# An antibody meets a DUF1579 protein, mutation by mutation

The target was a bacterial protein containing a DUF1579 domain. Its site was a stretch of strands and loops, where hydrophobic side chains lay among charged ones.

Target sequence: MKYLILTALLAFADIGFCDSLPSEITPKQPTDSSLTNLLSPVGMYVVKLPSASGMGRVIILHIFKNGNALRSNIYIGRPHGDYAEEGKWQQNTDTLKLTLTGYTSRYGKEKLSKTLLFKITRNGLVTIKYDETPFGRKQINFTKVHESF

Starting antibody Fv: VH: EVQLQESGPSLVKPSQTLSLTCSVTGDTTRPNLYSWIRKFPGNKLEYMGYIVLEDIIIYHPSLKSRISITRDTSKNQHYLQLSSVTTEDTATYYCANLLYPYWGEGTLVTVSA VL: DIVLTQSPATLSVTPGDSVSLSCRASQSFAFFLHWYQQKSHESPRLLIKYASDEASGIPSRFSGSGSGTDFTLSINSVETEDFGMYFCQQSFFRDFTFGGGTKLEIK

Computed backbone of the complex, before any changes:
């Protein structure tokens, strides 16, 4: 059952259009003044992490107001390894859920299935569940660098 | 709204360093992404590089050995330096924020003896 | 590096014609492709963002389509103010590459 698809997210417009009302965050989060404490995760976020080459890599998260999301990985000094992953996002209170379903590199596109979770903060995103690494027992703190798309 | 304005010399001699300033006015209270782009006489646009946050700078690979992009947040300014210029660097230079976007008006720089 | 190849290089038309401009990418980047117009002595003006979304204030005769590696800007019934250069640009990867441009000129 899944009407979550539609709702949480199907919101917009969808069908027919439109059949069912959008419900990405529509449900119980009306945006009146008493509920405006919730931070919007829409924006661009950046972090620089170590890489095997020692020159580092940059991860960029784009969270778009239309429900789309992109995670890009840029290897400083070694661009042939750059890749990006695309998908959708949902917000539940102060938690951002990112569902990635496509992967693109210089070799082409592939499907994938990943779910990542972040805490939304005033200055960025902090990982809760991340497809992480042996060393990655630490949180990753993404800095918000752009607020509207 | 944000406004961007390029300034600097309009004529530079070969082998010198081209230095341009981008001044940002309007709502500049937040970190953002600022870029340098140039347009050659044949109407081709080249993305030269960008700076995001104070410590992340990405350059076009063909310019990496000659280019420097820096910023002074206290002055709301970004700087382009391009060393060892040749006549092939003659172009109109723009500063921009491609996320909105916002573009400066551009400044023509001619490299000539 | 991503290469964006625009075709044709020049397109000569009469006002009222409908035209299509092509941008082909060397690798797929989903919908992160934008279209700009640049007239003489002006800065570039965003027409279409994210393959198909019209930018604010842009006449409805402009539309974009495509995905993956093949993208099209369509102008339905060209007007005299539409002549100029058109560029595609990607924002998917680090370097925000531009295409080589298509010149739209009066026949």
């Amino acid at each position: 059952m899944k009407y979550l698809i539609l709702t949480a997210l199907l919101a917009f417009a969808d069908i027919g259009f439109c059949d069912s009302l959008p419900s990405e965050i529509t449900p119980k989060q009306p945006t009146d003044s008493s509920l405006t404490n919730l931070l919007s995760p829409v924006g661009m976020y950046v972090v620089k992490l170590p890489s095997a080459s020692g020159m580092g890599r940059v991860i960029i998260l784009h969270i778009f107001k239309n429900g789309n999301a992109l995670r890009s990985n840029i290897y400083i000094g070694r661009p042939h390894g750059d890749y990006a992953e695309e998908g959708k996002w949902q917000q539940n209170t102060d938690t951002l859920k990112l569902t990635l379903t496509g992967y693109t590199s210089r070799y082409g596109k592939e499907k994938l299935s990943k779910t990542l979770l972040f805490k939304i903060t005033r200055n960025g995103l902090v990982t809760i569940k991340y497809d992480e690494t042996p060393f990655g027992r630490k949180q990753i703190n993404f800095t918000k660098v752009h607020e509207s798309f | 709204e944000v406004q961007l304005q390029e300034s600097g010399p309009s004529l530079v001699k070969p082998s010198q360093t081209l230095s341009l300033t981008c001044s940002v006015t309007g709502d500049t209270t937040r970190p953002n992404l600022y870029s340098w782009i140039r347009k050659f006489p044949g109407n081709k646009l080249e993305y030269m590089g960008y700076i995001v946050l104070e410590d992340i700078i990405i350059y076009h690979p063909s310019l990496k050995s000659r280019i420097s992009i820096t910023r002074d947040t206290s002055k709301n300014q970004h700087y382009l330096q391009l060393s060892s210029v040749t006549t092939e660097d003659t172009a109109t230079y723009y500063c921009a924020n491609l996320l909105y976007p916002y573009w400066g008006e551009g400044t023509l720089v001619t490299v000539s003896a | 590096d991503i290469v964006l190849t625009q075709s044709p290089a020049t397109l000569s038309v009469t006002p009222g014609d409908s035209v299509s401009l092509s941008c082909r990418a060397s690798q797929s980047f989903a919908f992160f492709l934008h279209w700009y117009q640049q007239k003489s002595h002006e800065s570039p003006r965003l027409l279409i963002k994210y393959a198909s979304d019209e930018a604010s204030g842009i006449p409805s005769r402009f539309s974009g389509s495509g995905s993956g590696t093949d993208f099209t800007l369509s102008i339905n019934s060209v007007e005299t103010e539409d002549f100029g250069m058109y560029f595609c640009q990607q924002s998917f990867f680090r370097d925000f590459t531009f295409g080589g441009g298509t010149k739209l000129e009066i026949k």

Every structure and binding effect here came from computation, not experiment. Numbering runs sequentially along each chain. Antibody residues are labelled heavy or light, and unlabelled residues are the target's. Each step mutated the incumbent, the best design so far, and was compared with it.

## Step 1: heavy N32V, V52I, L99F; light S28K

We began with heavy Val52 against Val46 and Val145, and heavy Leu99 against Met44 and His146. Heavy Asn32 grazed Val145, and light Ser28 grazed Thr104 and Lys109. Predicted affinity hardly moved, so the incumbent stayed. Heavy Phe99 added Phe149, but heavy Ile52 lost Val145, perhaps an even trade.

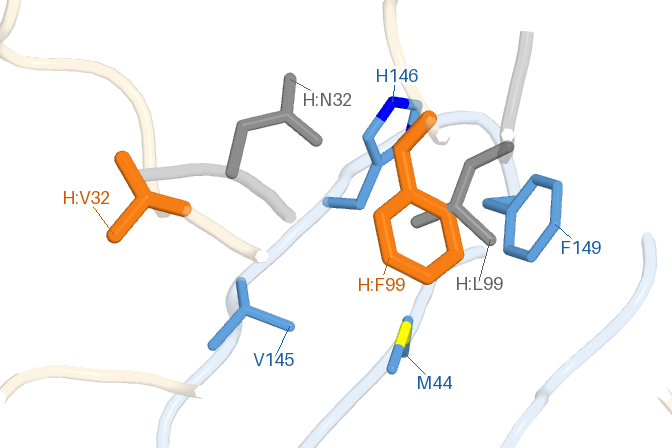
Heavy L99F and N32V near Met44, Val145, His146 and Phe149, with old side chains gray, new ones orange and target residues blue. The close-ups each come from a single predicted structure, whose polar contacts are dashed; the text counts only contacts that most of the models share.

## Step 2: light S28T, F31L, Y50W, R94V

Light Arg94 lay against Ile74 and Pro79 and formed a salt bridge with Asp82; light Tyr50 rested on Phe64. The other two made glancing contacts. Predicted affinity fell steeply, and no reliable pose emerged. Valine cannot pair with Asp82, one possible cause among several.

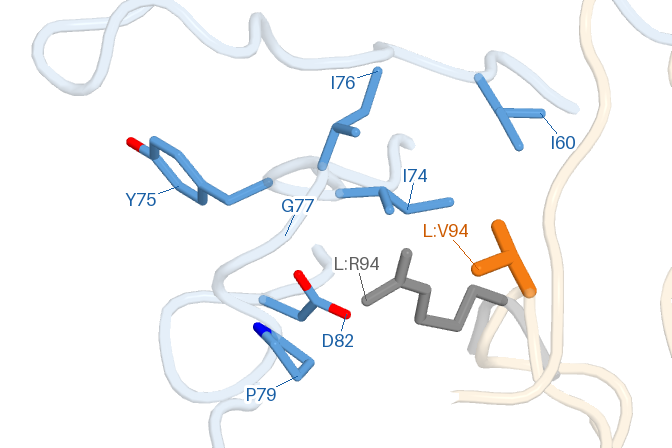
Light R94V, overlaid on the earlier pose, near Ile74, Pro79 and Asp82.

## Step 3: heavy L33F, L53A, I56V, L99R

Heavy Leu53 covered Thr143 and Val145, and heavy Ile56 covered Val46 and Val58. Heavy Leu99 touched Met44 and His146, while heavy Leu33 brushed Met44. The result was a large fall in predicted affinity, with the pose unresolved. Shorter side chains probably left the valines less well buried.

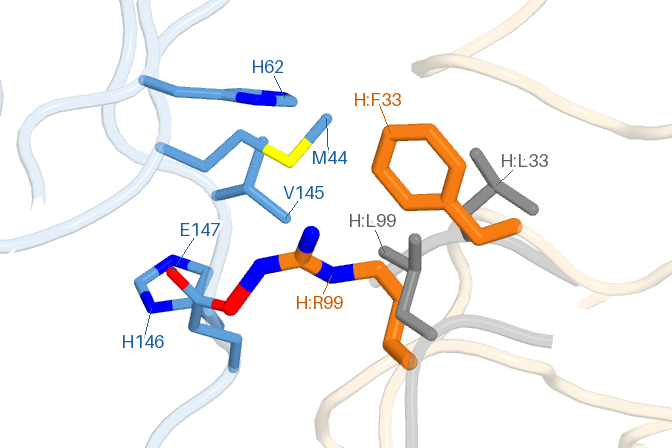
Heavy L99R and L33F near Met44, Val145 and His146.

## Step 4: heavy V52L, L98R; light F93W, R94S

Heavy Val52 met Val46 and Val145, whereas heavy Leu98 had no stable partner. Light Phe93 lay on Asp82 and Tyr83, next to light Arg94's salt bridge. Predicted affinity rose sharply, and this design became the incumbent.

In a shifted pose, heavy Arg98 packed on Met44 and formed a salt bridge with Glu147. Light Trp93 spread across Asp82, Thr104, Ser105 and Arg106. Light Ser94 hydrogen-bonded to Asp82 through both backbone and side chain, while heavy Leu52 made only faint contacts. Charge pairing and a broader ring plausibly helped, though no mutation could be credited alone.

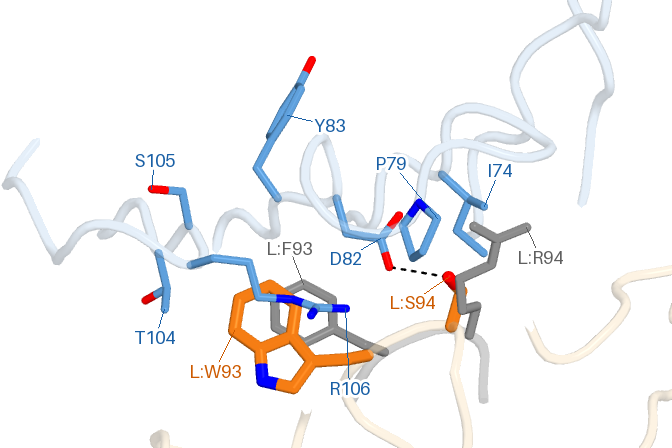
Light F93W and R94S near Asp82, Thr104, Ser105 and Arg106.

## Step 5: heavy L53V; light Y50H, S52Y, D53N

By now, heavy Leu53 spanned Val46, Thr143 and Val145. Light Tyr50 touched Phe64 and Phe149 and hydrogen-bonded to Glu147; light Ser52 and Asp53 were unengaged. Predicted affinity dropped a long way. Heavy Val53 kept only Val46, and light His50 held nothing steadily. Light Tyr52 found Leu9, apparently poor compensation.

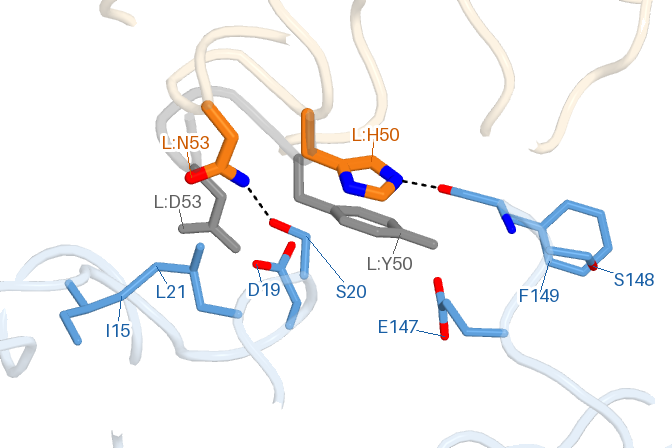
Light Y50H and D53N with Ile15, Glu147 and Phe149.

## Step 6: heavy L33Q, L52I; light S52R, S94W

Heavy Leu33 nestled against Met44, Val145, His146 and Glu147, and light Ser94 held Asp82. Heavy Leu52 skimmed the hydrophobic patch, and light Ser52 was free. Predicted affinity fell heavily. Heavy Gln33 retained only Met44, and light Trp94 touched Pro79 instead of Asp82. Heavy Arg98's salt bridge also broke, so polar losses at both ends probably contributed.

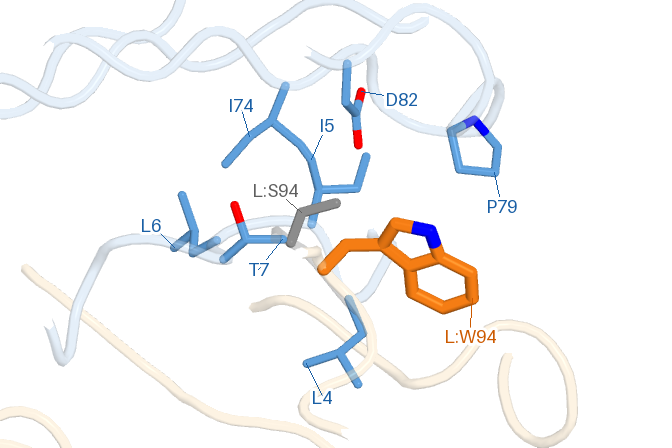
Light S94W near Ile74, Pro79 and Asp82.

## Step 7: heavy L33I, Y50F, Y100G; light Y50N

Here heavy Leu33 and light Tyr50 both engaged Glu147. Heavy Tyr100 lay along Glu147 and Ser148, and heavy Tyr50 grazed Ile74. Predicted affinity ended far below the incumbent's. Heavy Ile33 kept Met44 and Val145, and light Asn50 kept Phe64, but every mutated contact with Glu147 vanished, along with its salt bridge. That was the likely cost.

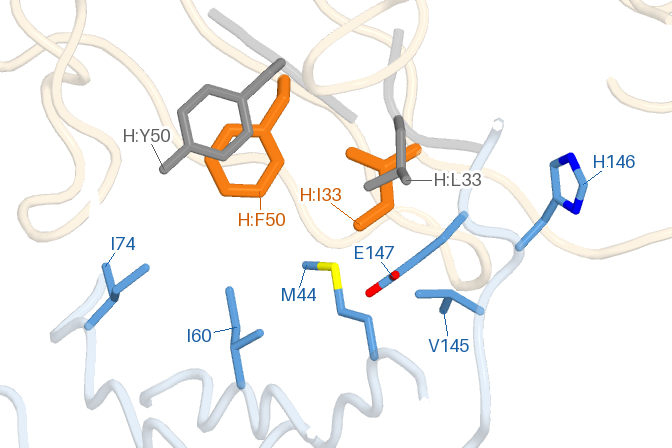
Heavy L33I and Y50F near Met44, Ile74, Val145 and Glu147.

## Step 8: heavy L33P; light Q27R, D53N, S94Q

Light Gln27 touched Arg106, and light Asp53 had no partner. Heavy Leu33 and light Ser94 still held Val145 and Asp82, respectively. Predicted affinity fell, clearly but not drastically. Heavy Pro33 kept just Met44, and light Arg27 left Arg106, perhaps through charge repulsion. Light Gln94 hydrogen-bonded to Asp82 and Tyr75's backbone, which may have softened the loss.

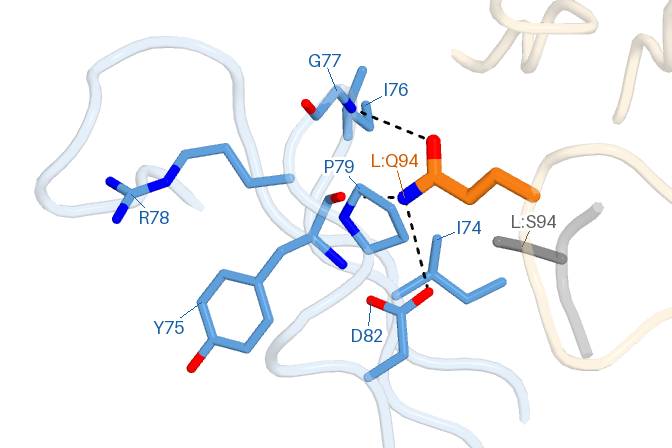
Light S94Q near Ile74, Tyr75, Pro79 and Asp82.

## Step 9: heavy R30A, Y100L; light F92N, S94M

Light Phe92 covered Leu70, Ala84 and Thr104, and light Ser94 bonded to Asp82. Heavy Arg30 touched His146, and heavy Tyr100 touched Glu147 and Ser148. A steep fall in predicted affinity followed. Light Asn92 lost its contacts, and light Met94 kept only Ile74. These losses seemingly outweighed heavy Leu100's new backbone hydrogen bond with Glu147.

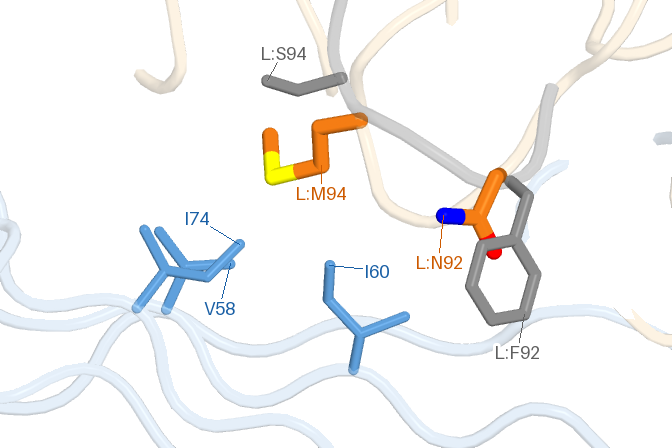
Light S94M and F92N, with the old binder overlaid on the new pose and Val58, Ile60 and Ile74 drawn.

## Step 10: light F32Y, Y50I, F92Y, S94P

Light Phe32 sat on His62, Phe64 and Leu70, which light Phe92 also touched. Light Tyr50 and Ser94 bonded to Glu147 and Asp82. Predicted affinity fell markedly. The new tyrosines hydrogen-bonded to Ala69's backbone and Thr104, but both bonded acids lost these partners. Proline has neither a hydroxyl nor a backbone NH, which probably mattered at light 94.

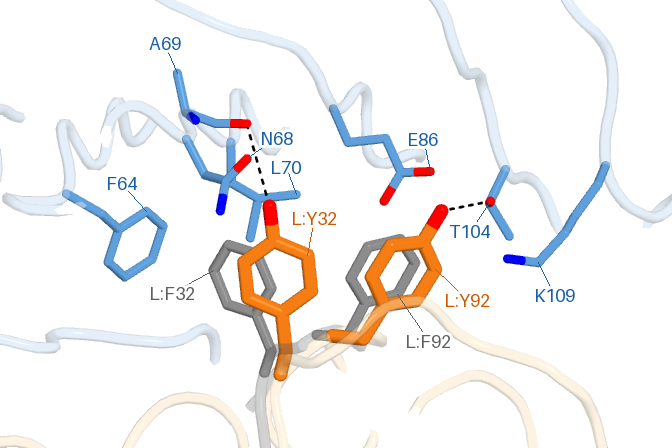
Light F92Y and F32Y near Ala69, Leu70 and Thr104, with the old binder overlaid on the new pose.

## Step 11: heavy N32V, L53E; light K49Y, W93V

Heavy Leu53 lay on Val46, Thr143 and Val145, and light Trp93 stretched from Asp82 to Arg106. Light Lys49 brushed Phe149; heavy Asn32 was unengaged. Predicted affinity plunged, leaving no trustworthy pose. Putting a charge beside valines and removing a broad ring were both plausible causes.

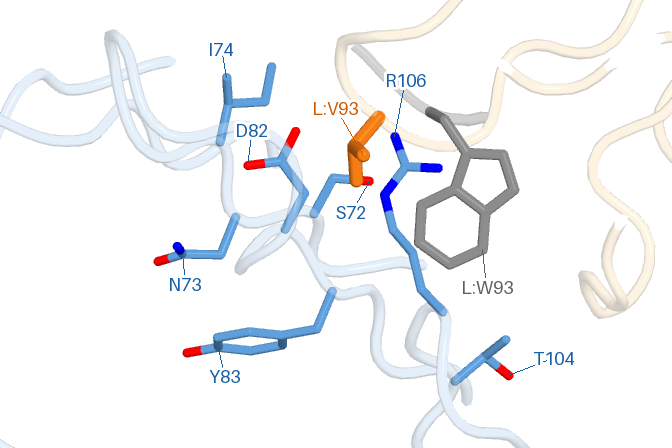
Light W93V near Asp82, Thr104 and Arg106.

## Step 12: light A30L

Light Ala30 had no lasting target contact. Predicted affinity stayed about level, and the incumbent remained. Leucine reached Glu86, but a hydrocarbon offers an acid little, and heavy Tyr100 lost Glu147.

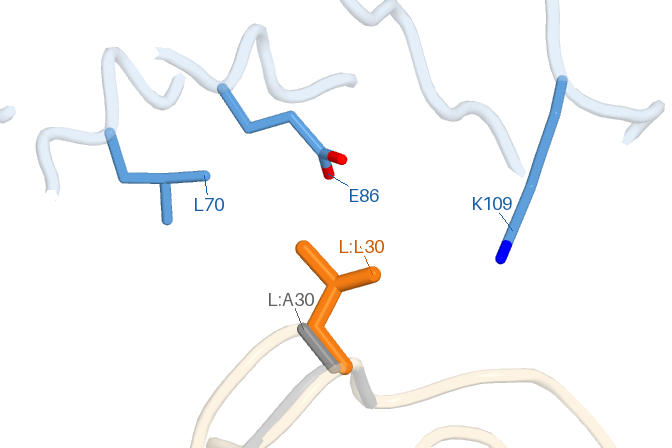
Light A30L near Leu70, Glu86 and Lys109.

## Step 13: light S94T

Light Ser94 touched Ile74 and hydrogen-bonded twice to Asp82; threonine added just a methyl group. Predicted affinity fell sharply. Ile74 stayed in contact, but both hydrogen bonds went, as did light Asp95's salt bridge with Arg106. Branching may have spoiled the local geometry.

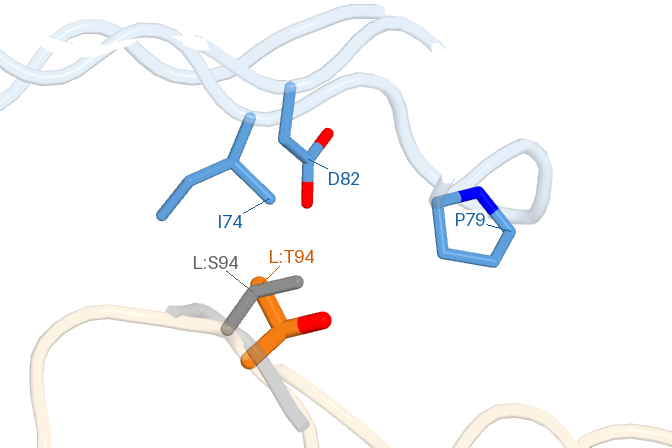
Light S94T near Ile74, Pro79 and Asp82.

## Step 14: heavy P31N

Heavy Pro31 made no steady contact. Predicted affinity rose, giving us a new incumbent. Heavy Asn31 packed on Val145, while heavy Leu99 and light Tyr50 gained packing on Glu147 and heavy Tyr100 left it. Removing proline's backbone constraint perhaps let the loop settle.

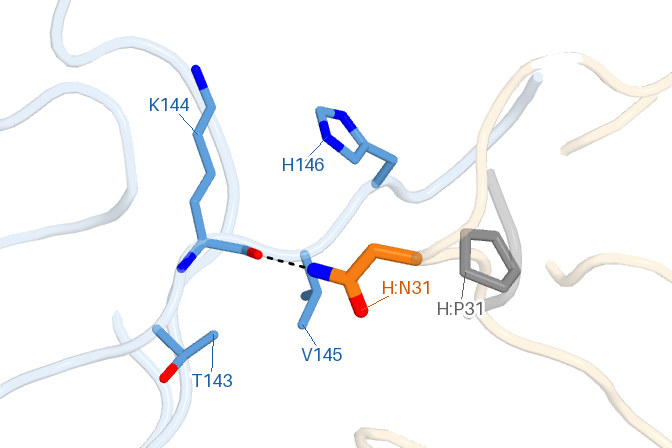
Heavy P31N near Val145 and His146, with the old binder overlaid on the new pose.

## Step 15: light S94T

In the new incumbent, light Ser94 still held Ile74 and Asp82. With threonine, predicted affinity again fell a long way. Both Asp82 bonds disappeared, the pose moved, and heavy Arg98's salt bridge broke. Evidently a hydroxyl alone was not enough.

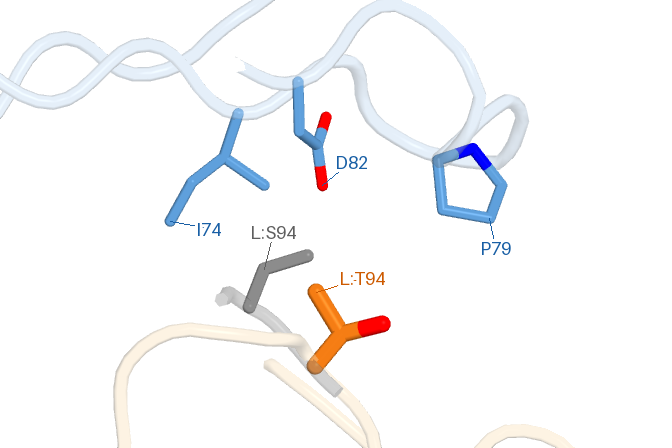
Light S94T beside Ile74, Pro79 and Asp82.

## What the target wanted

The best design came from step 14, with predicted affinity far above the start and a confidently modelled interface. It carried heavy P31N, V52L and L98R, and light F93W and R94S.

Final sequence: VH: EVQLQESGPSLVKPSQTLSLTCSVTGDTTRNNLYSWIRKFPGNKLEYMGYILLEDIIIYHPSLKSRISITRDTSKNQHYLQLSSVTTEDTATYYCANRLYPYWGEGTLVTVSA VL: DIVLTQSPATLSVTPGDSVSLSCRASQSFAFFLHWYQQKSHESPRLLIKYASDEASGIPSRFSGSGSGTDFTLSINSVETEDFGMYFCQQSFWSDFTFGGGTKLEIK

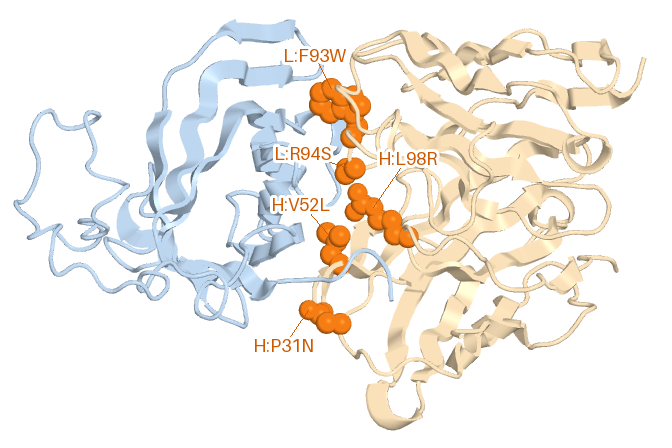
The final complex, with the target pale blue, the antibody pale orange and mutated side chains as orange spheres.

The predictions favored polar partners for two acids: serine at light 94 for Asp82, and heavy Arg98 and light Tyr50 for Glu147. Around them, they favored leucines at heavy 33 and 53 and isoleucine at heavy 56 over Met44, Val46 and Val145. Aromatics at light 32, 92 and 93 covered Phe64, Leu70 and Thr104 through Arg106. Asparagine beat proline at heavy 31.

They argued against replacing light Ser94, even with threonine, and against shrinking or charging the hydrophobic contacts. Only the serine and asparagine preferences were isolated by single mutations; the others were inferred from groups.